Designing a minibinder against a Flavobacterium DUF4298 protein

The target was a DUF4298 domain-containing protein from Flavobacterium, possibly a single domain of it, and the starting design was a 76-residue minibinder. All structures and binding effects described here came from prediction, and none was measured.

Target sequence: MDFQSLAGNINVDSYYYNFNVLNRKKILYTDIIKENKIQVLLKKCNTILKDRLDELLSENKTELEDSDIYQSLIHSKRIFEKENLNVFSIQEKGIEYVFNYGFPNVMFAIENNIFISYNDLETILKDDFKEKINMR

Starting design: MSIEFKFKLEKKKNVTHLSIFDGDKEVILIVVFKYDKKKLLELVKELFKENKEDFEKQGIDKEVIKELLKFIKEEE

The binder's third strand lay alongside a target strand, with binder Val27, Leu29 and Val31 forming backbone hydrogen bonds to target Tyr15, Tyr17 and Phe19. The binder's first helix covered those aromatic side chains and reached target Arg24. Its second strand and the preceding loop met target Ile90, Gln91 and Glu92. Each round below altered the running best and was compared with it.

Round 1. H17Y replaced a histidine on the binder's second strand that hydrogen-bonded to the backbone of target Ile90 and rested against Gln91. The substitution was predicted to be strongly deleterious, and the bound arrangement could no longer be modelled with confidence. Tyrosine is longer and has no ring nitrogens, so it probably could not reproduce the histidine's hydrogen bond.

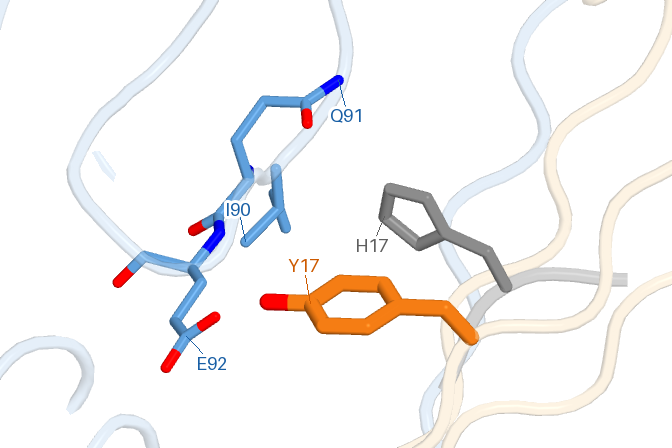
H17Y beside target Ile90, Gln91 and Glu92, with the old side chain gray, the new one orange and target residues blue. Dashes in these pictures mark polar contacts in a single prediction; the discussion ignores those that don't recur across predictions.

Round 2. On the same strand, V15H changed a valine that packed against target Glu92 and bonded to it through its own backbone. This was also predicted to be highly deleterious, leaving the binder's placement uncertain. A polar ring may fit poorly where a compact, strand-favoring side chain had been.

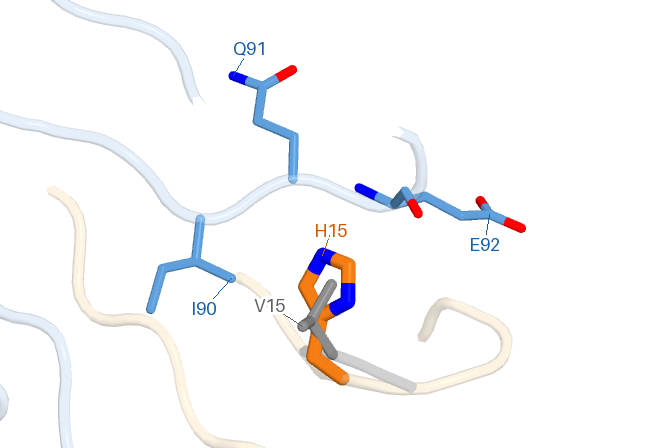
V15H near target Ile90, Gln91 and Glu92.

Round 3. V15F put a nonpolar ring in place of that valine beside target Glu92. The prediction was deleterious, though less so than for histidine, and again gave no reliable pose. Since both rings fared worse than valine, bulk or shape was a likelier problem than polarity alone.

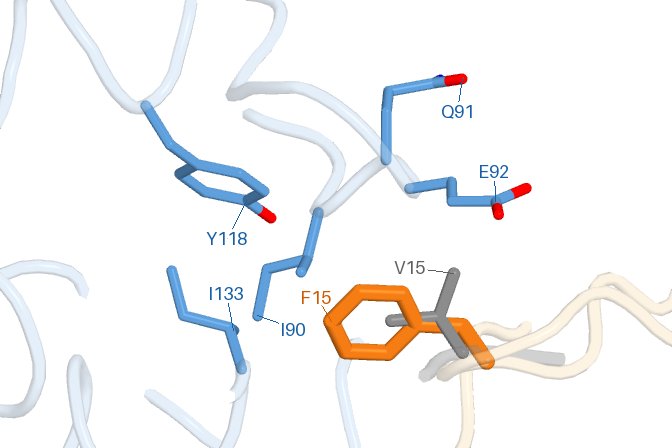
V15F with target Ile90, Gln91, Glu92, Tyr118 and Ile133.

Round 4. Binder Phe33, at the end of the third strand, touched target Asn20, Ile27, Ile90, Phe129 and Lys132. Its substitution, F33L, was predicted to be beneficial and became the running best. Leucine kept the contacts with target Ile27, Ile90 and Lys132 and added backbone pairing with Phe19. The smaller hydrophobic side chain may have let the strands settle closer together.

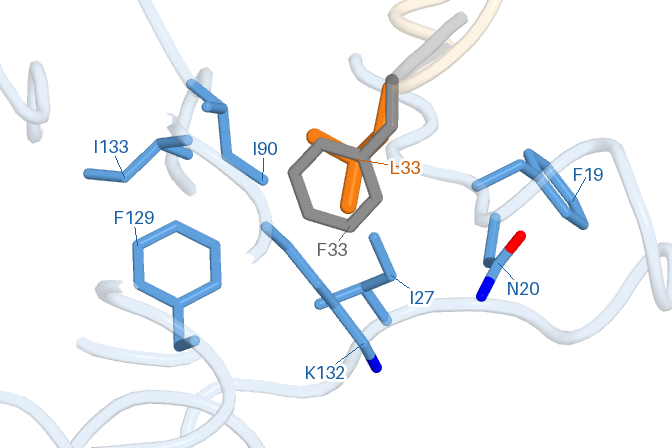
F33L among target Phe19, Asn20, Ile27, Ile90, Phe129 and Lys132.

Round 5. D54E lengthened an acidic side chain on the binder's first helix, which in the running best leaned on target Tyr15. The predicted effect was neutral, so the substitution was not kept. Glutamate held that contact and hydrogen-bonded to target Tyr17, while binder Lys25 lost a salt bridge to target Asp13. Gain and loss may have offset each other.

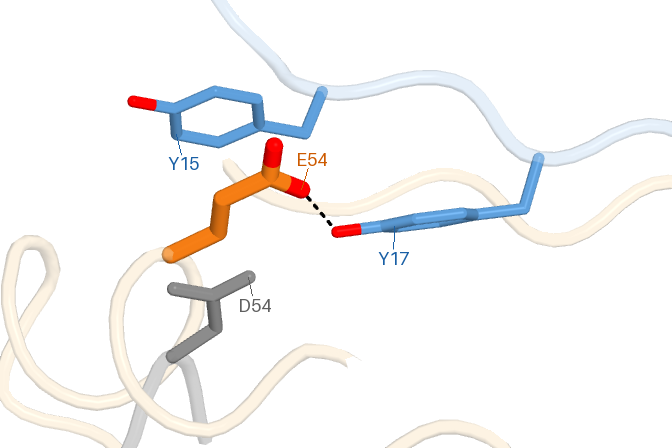
D54E beside target Tyr15 and Tyr17.

Round 6. D54E was next combined with V32T, which changed a third-strand valine lying against target Val21. Together they were predicted to be beneficial, and both were carried forward. Threonine, shaped like valine but bearing a hydroxyl, still touched target Val21, and the glutamate again reached Tyr17. Because D54E alone had been neutral, the gain seemed to require V32T, by itself or in combination. The contacts did not reveal why.

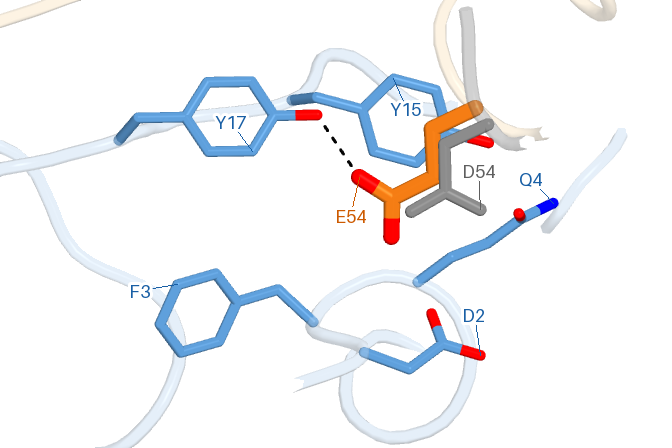
D54E, one of this round's substitutions, with target Tyr15 and Tyr17.

Round 7. N14F altered a binder loop asparagine that packed against target Glu92 and Ile133 and hydrogen-bonded to their backbones. It was predicted to be severely deleterious. The phenylalanine touched both residues and also target Tyr118, but its ring could not form those hydrogen bonds. Extra packing was apparently a poor exchange for satisfying the target's backbone groups.

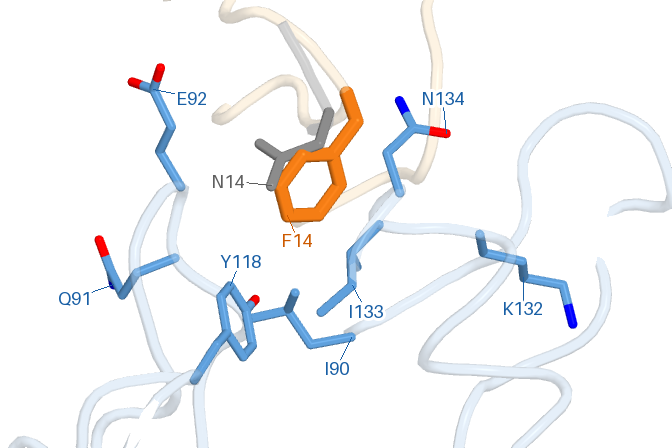
N14F near target Glu92, Tyr118 and Ile133.

Round 8. I30L and V31M changed neighbors in the binder's third strand. Ile30 had rested on target Tyr17, while Val31 paired with the backbone of target Tyr17 and Phe19 and touched Asn18 and Ile90. The combination was predicted to be strongly deleterious. Leucine added contact with target Phe19, and methionine kept the pairing while spreading across Tyr16, Tyr17, Asn18 and Ser89, but binder positions 31 and 33 both lost touch with target Ile90. Crowding by methionine or the loss of strand-favoring branched residues could have been responsible; neither substitution was tested alone.

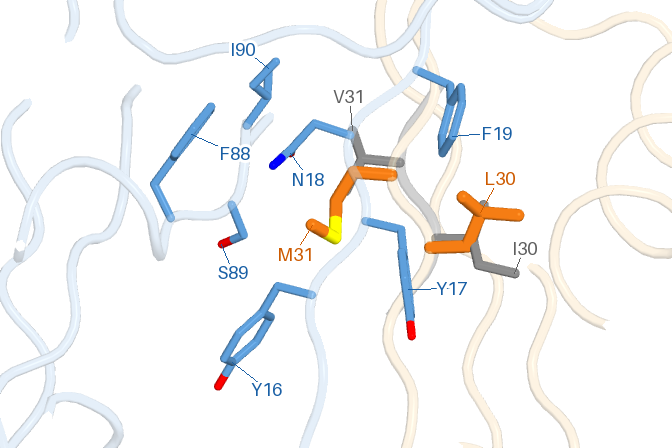
I30L and V31M with target Tyr16, Tyr17, Asn18, Phe19, Ser89 and Ile90.

Round 9. V31A shortened the binder valine that faced target Asn18 and Ile90. The substitution was predicted to be beneficial and joined the running best. Alanine preserved the backbone pairing and still touched target Ile90, though no longer Asn18. Binder Val15 gained contact with target Ile90 as binder Leu33 lost it, and the hydrogen bonds from binder Asn14 to target Glu92 rearranged. Space here was probably tight, so a methyl group allowed a better fit.

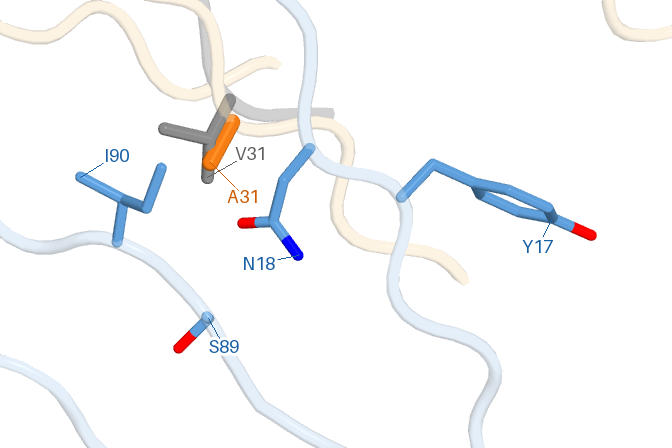
V31A with target Tyr17, Asn18, Ser89 and Ile90.

Round 10. N51E introduced a charge where an asparagine on the binder's first helix met target Tyr17. This was predicted to be neutral, and the running best stood. Glutamate kept the contact and formed a salt bridge with target Lys26, but binder Glu54 lost its hydrogen bond to target Tyr17, perhaps cancelling any gain.

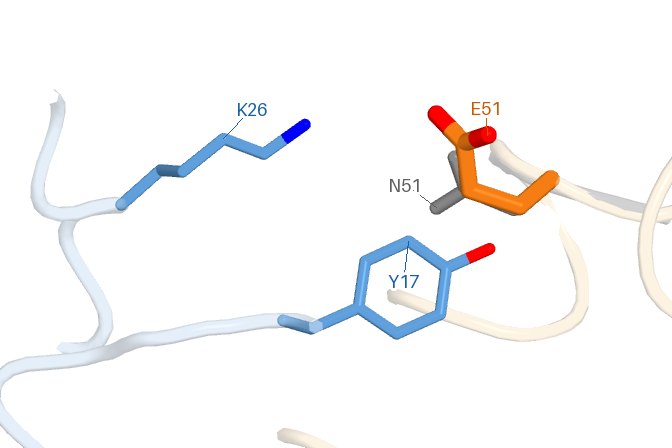
N51E with target Tyr17 and Lys26.

Round 11. A31L enlarged the binder alanine that touched target Ile90 from within the paired strand. The result was predicted to be strongly deleterious, with no trustworthy model of the complex. Alanine had outperformed valine, and the designs carrying leucine or methionine had fared much worse, all consistent with little room at this position.

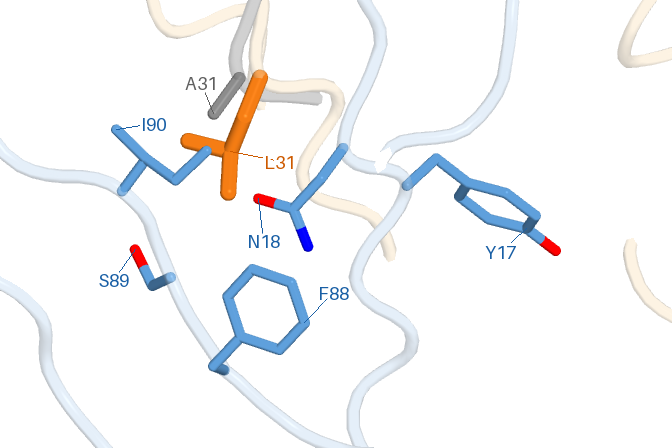
A31L with target Tyr17, Asn18, Phe88, Ser89 and Ile90.

Round 12. K39R and E46D each preserved a charge on the binder's first helix. Lys39 had packed against target Val21 and Leu22 and hydrogen-bonded to the latter's backbone, while Glu46 only grazed target Arg24. The pair was predicted to be neutral and was not adopted. Arginine reproduced the lysine's contacts, and aspartate formed a salt bridge with target Arg24. Elsewhere, binder Lys25 traded its salt bridge with target Asp13 for a hydrogen bond to the backbone of Val12. Such charge pairs may be worth little when water competes for them.

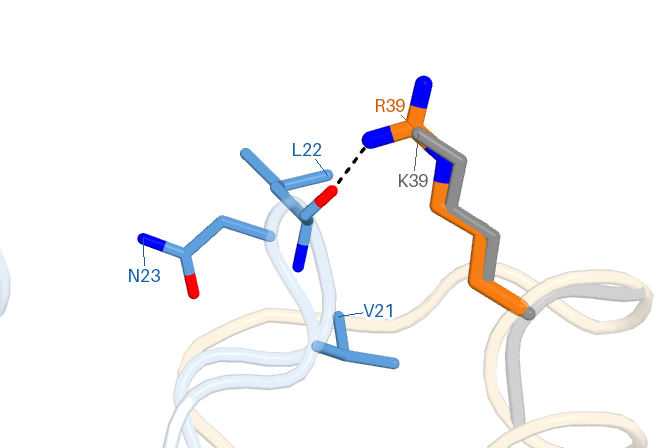
K39R, one of this round's substitutions, with target Val21, Leu22 and Asn23.

Round 13. Q58V replaced a glutamine on the binder's first helix that lay against target Tyr15. A neutral prediction left the running best unchanged. Valine touched the same ring, suggesting that the amide was dispensable, although binder Lys25 lost its salt bridge to target Asp13 and binder Glu42 stopped packing against target Arg24.

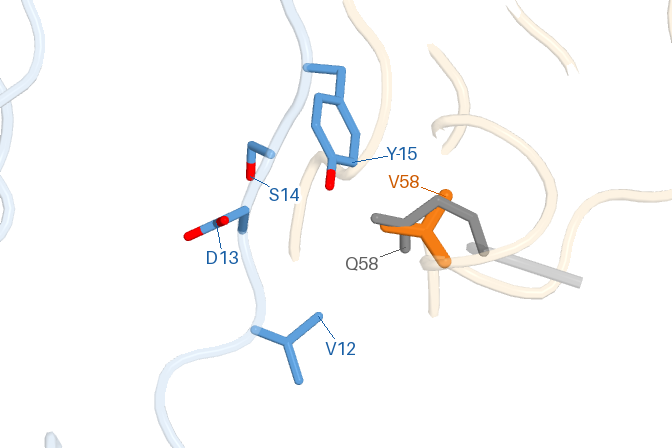
Q58V with target Asp13, Ser14 and Tyr15.

Round 14. E26Q removed the charge from a third-strand binder residue whose backbone hydrogen-bonded to target Ser14. It too was predicted to be neutral and was set aside. Glutamine retained the bond, as might be expected of an interaction made by the main chain.

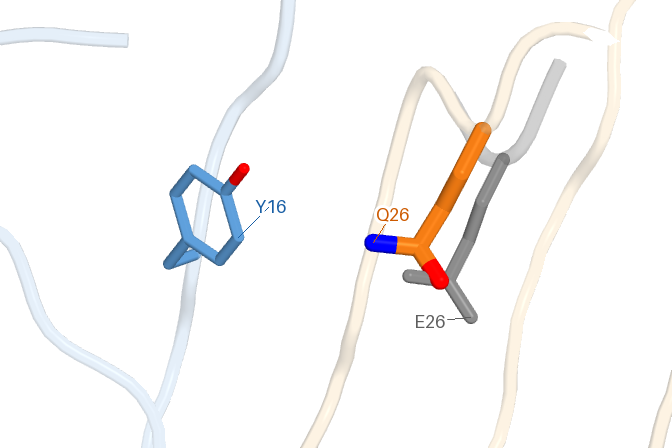
E26Q near target Tyr16.

Round 15. E54R reversed the charge of the binder glutamate that packed against target Tyr15 and hydrogen-bonded to Tyr17. The reversal was predicted to be neutral, so glutamate stayed. Arginine made the same contacts, though binder Thr32, Lys34 and Asn51 lost touch with target Phe19, Leu22 and Tyr17, respectively. A tyrosine hydroxyl can donate or accept a hydrogen bond, which may explain why either charge served.

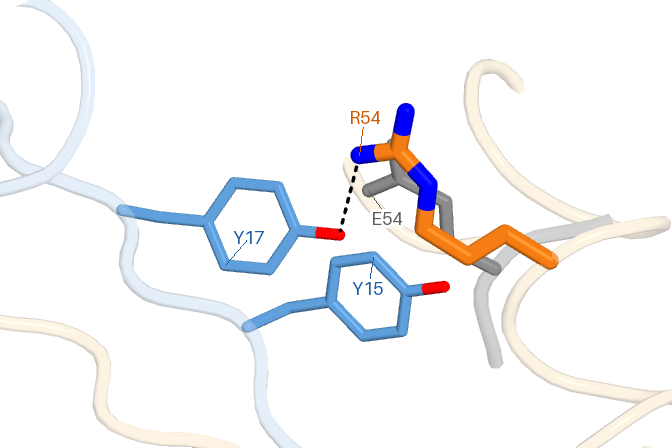
E54R beside target Tyr15 and Tyr17.

Round 16. D36N changed a binder loop residue that only brushed target Val21 and Leu22, and E42A truncated a helix glutamate that packed against and formed a salt bridge with target Arg24. Their joint effect was predicted to be neutral, and neither was retained. Asparagine remained marginal, alanine scarcely reached target Arg24, and binder Lys25 again shifted from target Asp13 to Val12. The Arg24 salt bridge therefore seemed to contribute little.

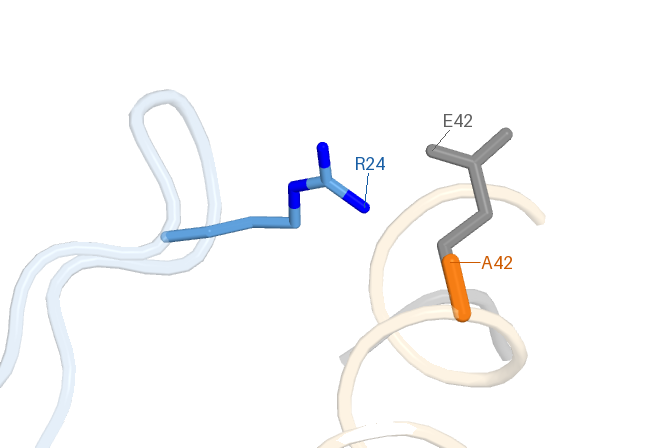
E42A, one of this round's substitutions, with target Arg24.

The best design overall was the one from round 9, carrying V31A, V32T, F33L and D54E. It was predicted to bind far better than the starting design, and its interface was modelled with confidence.

Final design: MSIEFKFKLEKKKNVTHLSIFDGDKEVILIATLKYDKKKLLELVKELFKENKEEFEKQGIDKEVIKELLKFIKEEE

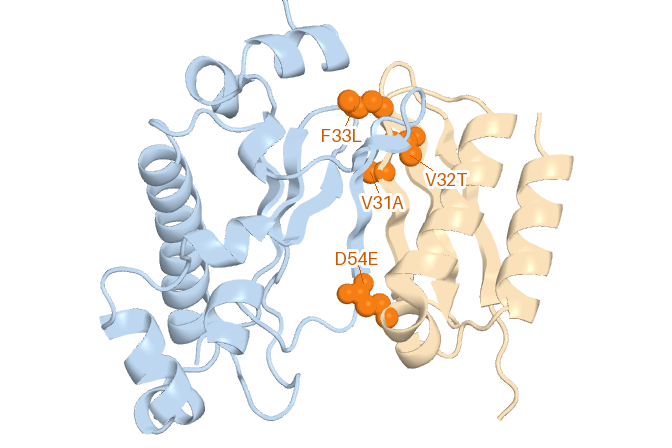
The whole final complex, with the target pale blue, the binder pale orange and the side chains that differ from the start as orange spheres.

Against this target, the predictions favored a binder strand paired along target Tyr15 to Val21, with binder Ile28, Ile30, Leu43, Leu47 and Phe55 covering the aromatic face of target Tyr15, Tyr17 and Phe19. Within that strand they favored a very small side chain at position 31 facing target Ile90, threonine at 32 (tested only alongside Glu54), and leucine over phenylalanine at 33 near target Ile27, Phe129 and Lys132. Around target Ile90 to Glu92 and Ile133, they favored hydrogen-bonding asparagine and histidine at binder positions 14 and 17, with a compact valine at 15. Binder positions 26, 36, 39, 42, 46, 51, 54 and 58 tolerated the changes tried, and added salt bridges brought no evident gain. The predictions argued most clearly against bulk at binder positions 15 and 31, and against exchanging the hydrogen bonds at 14 and 17 for larger aromatic rings.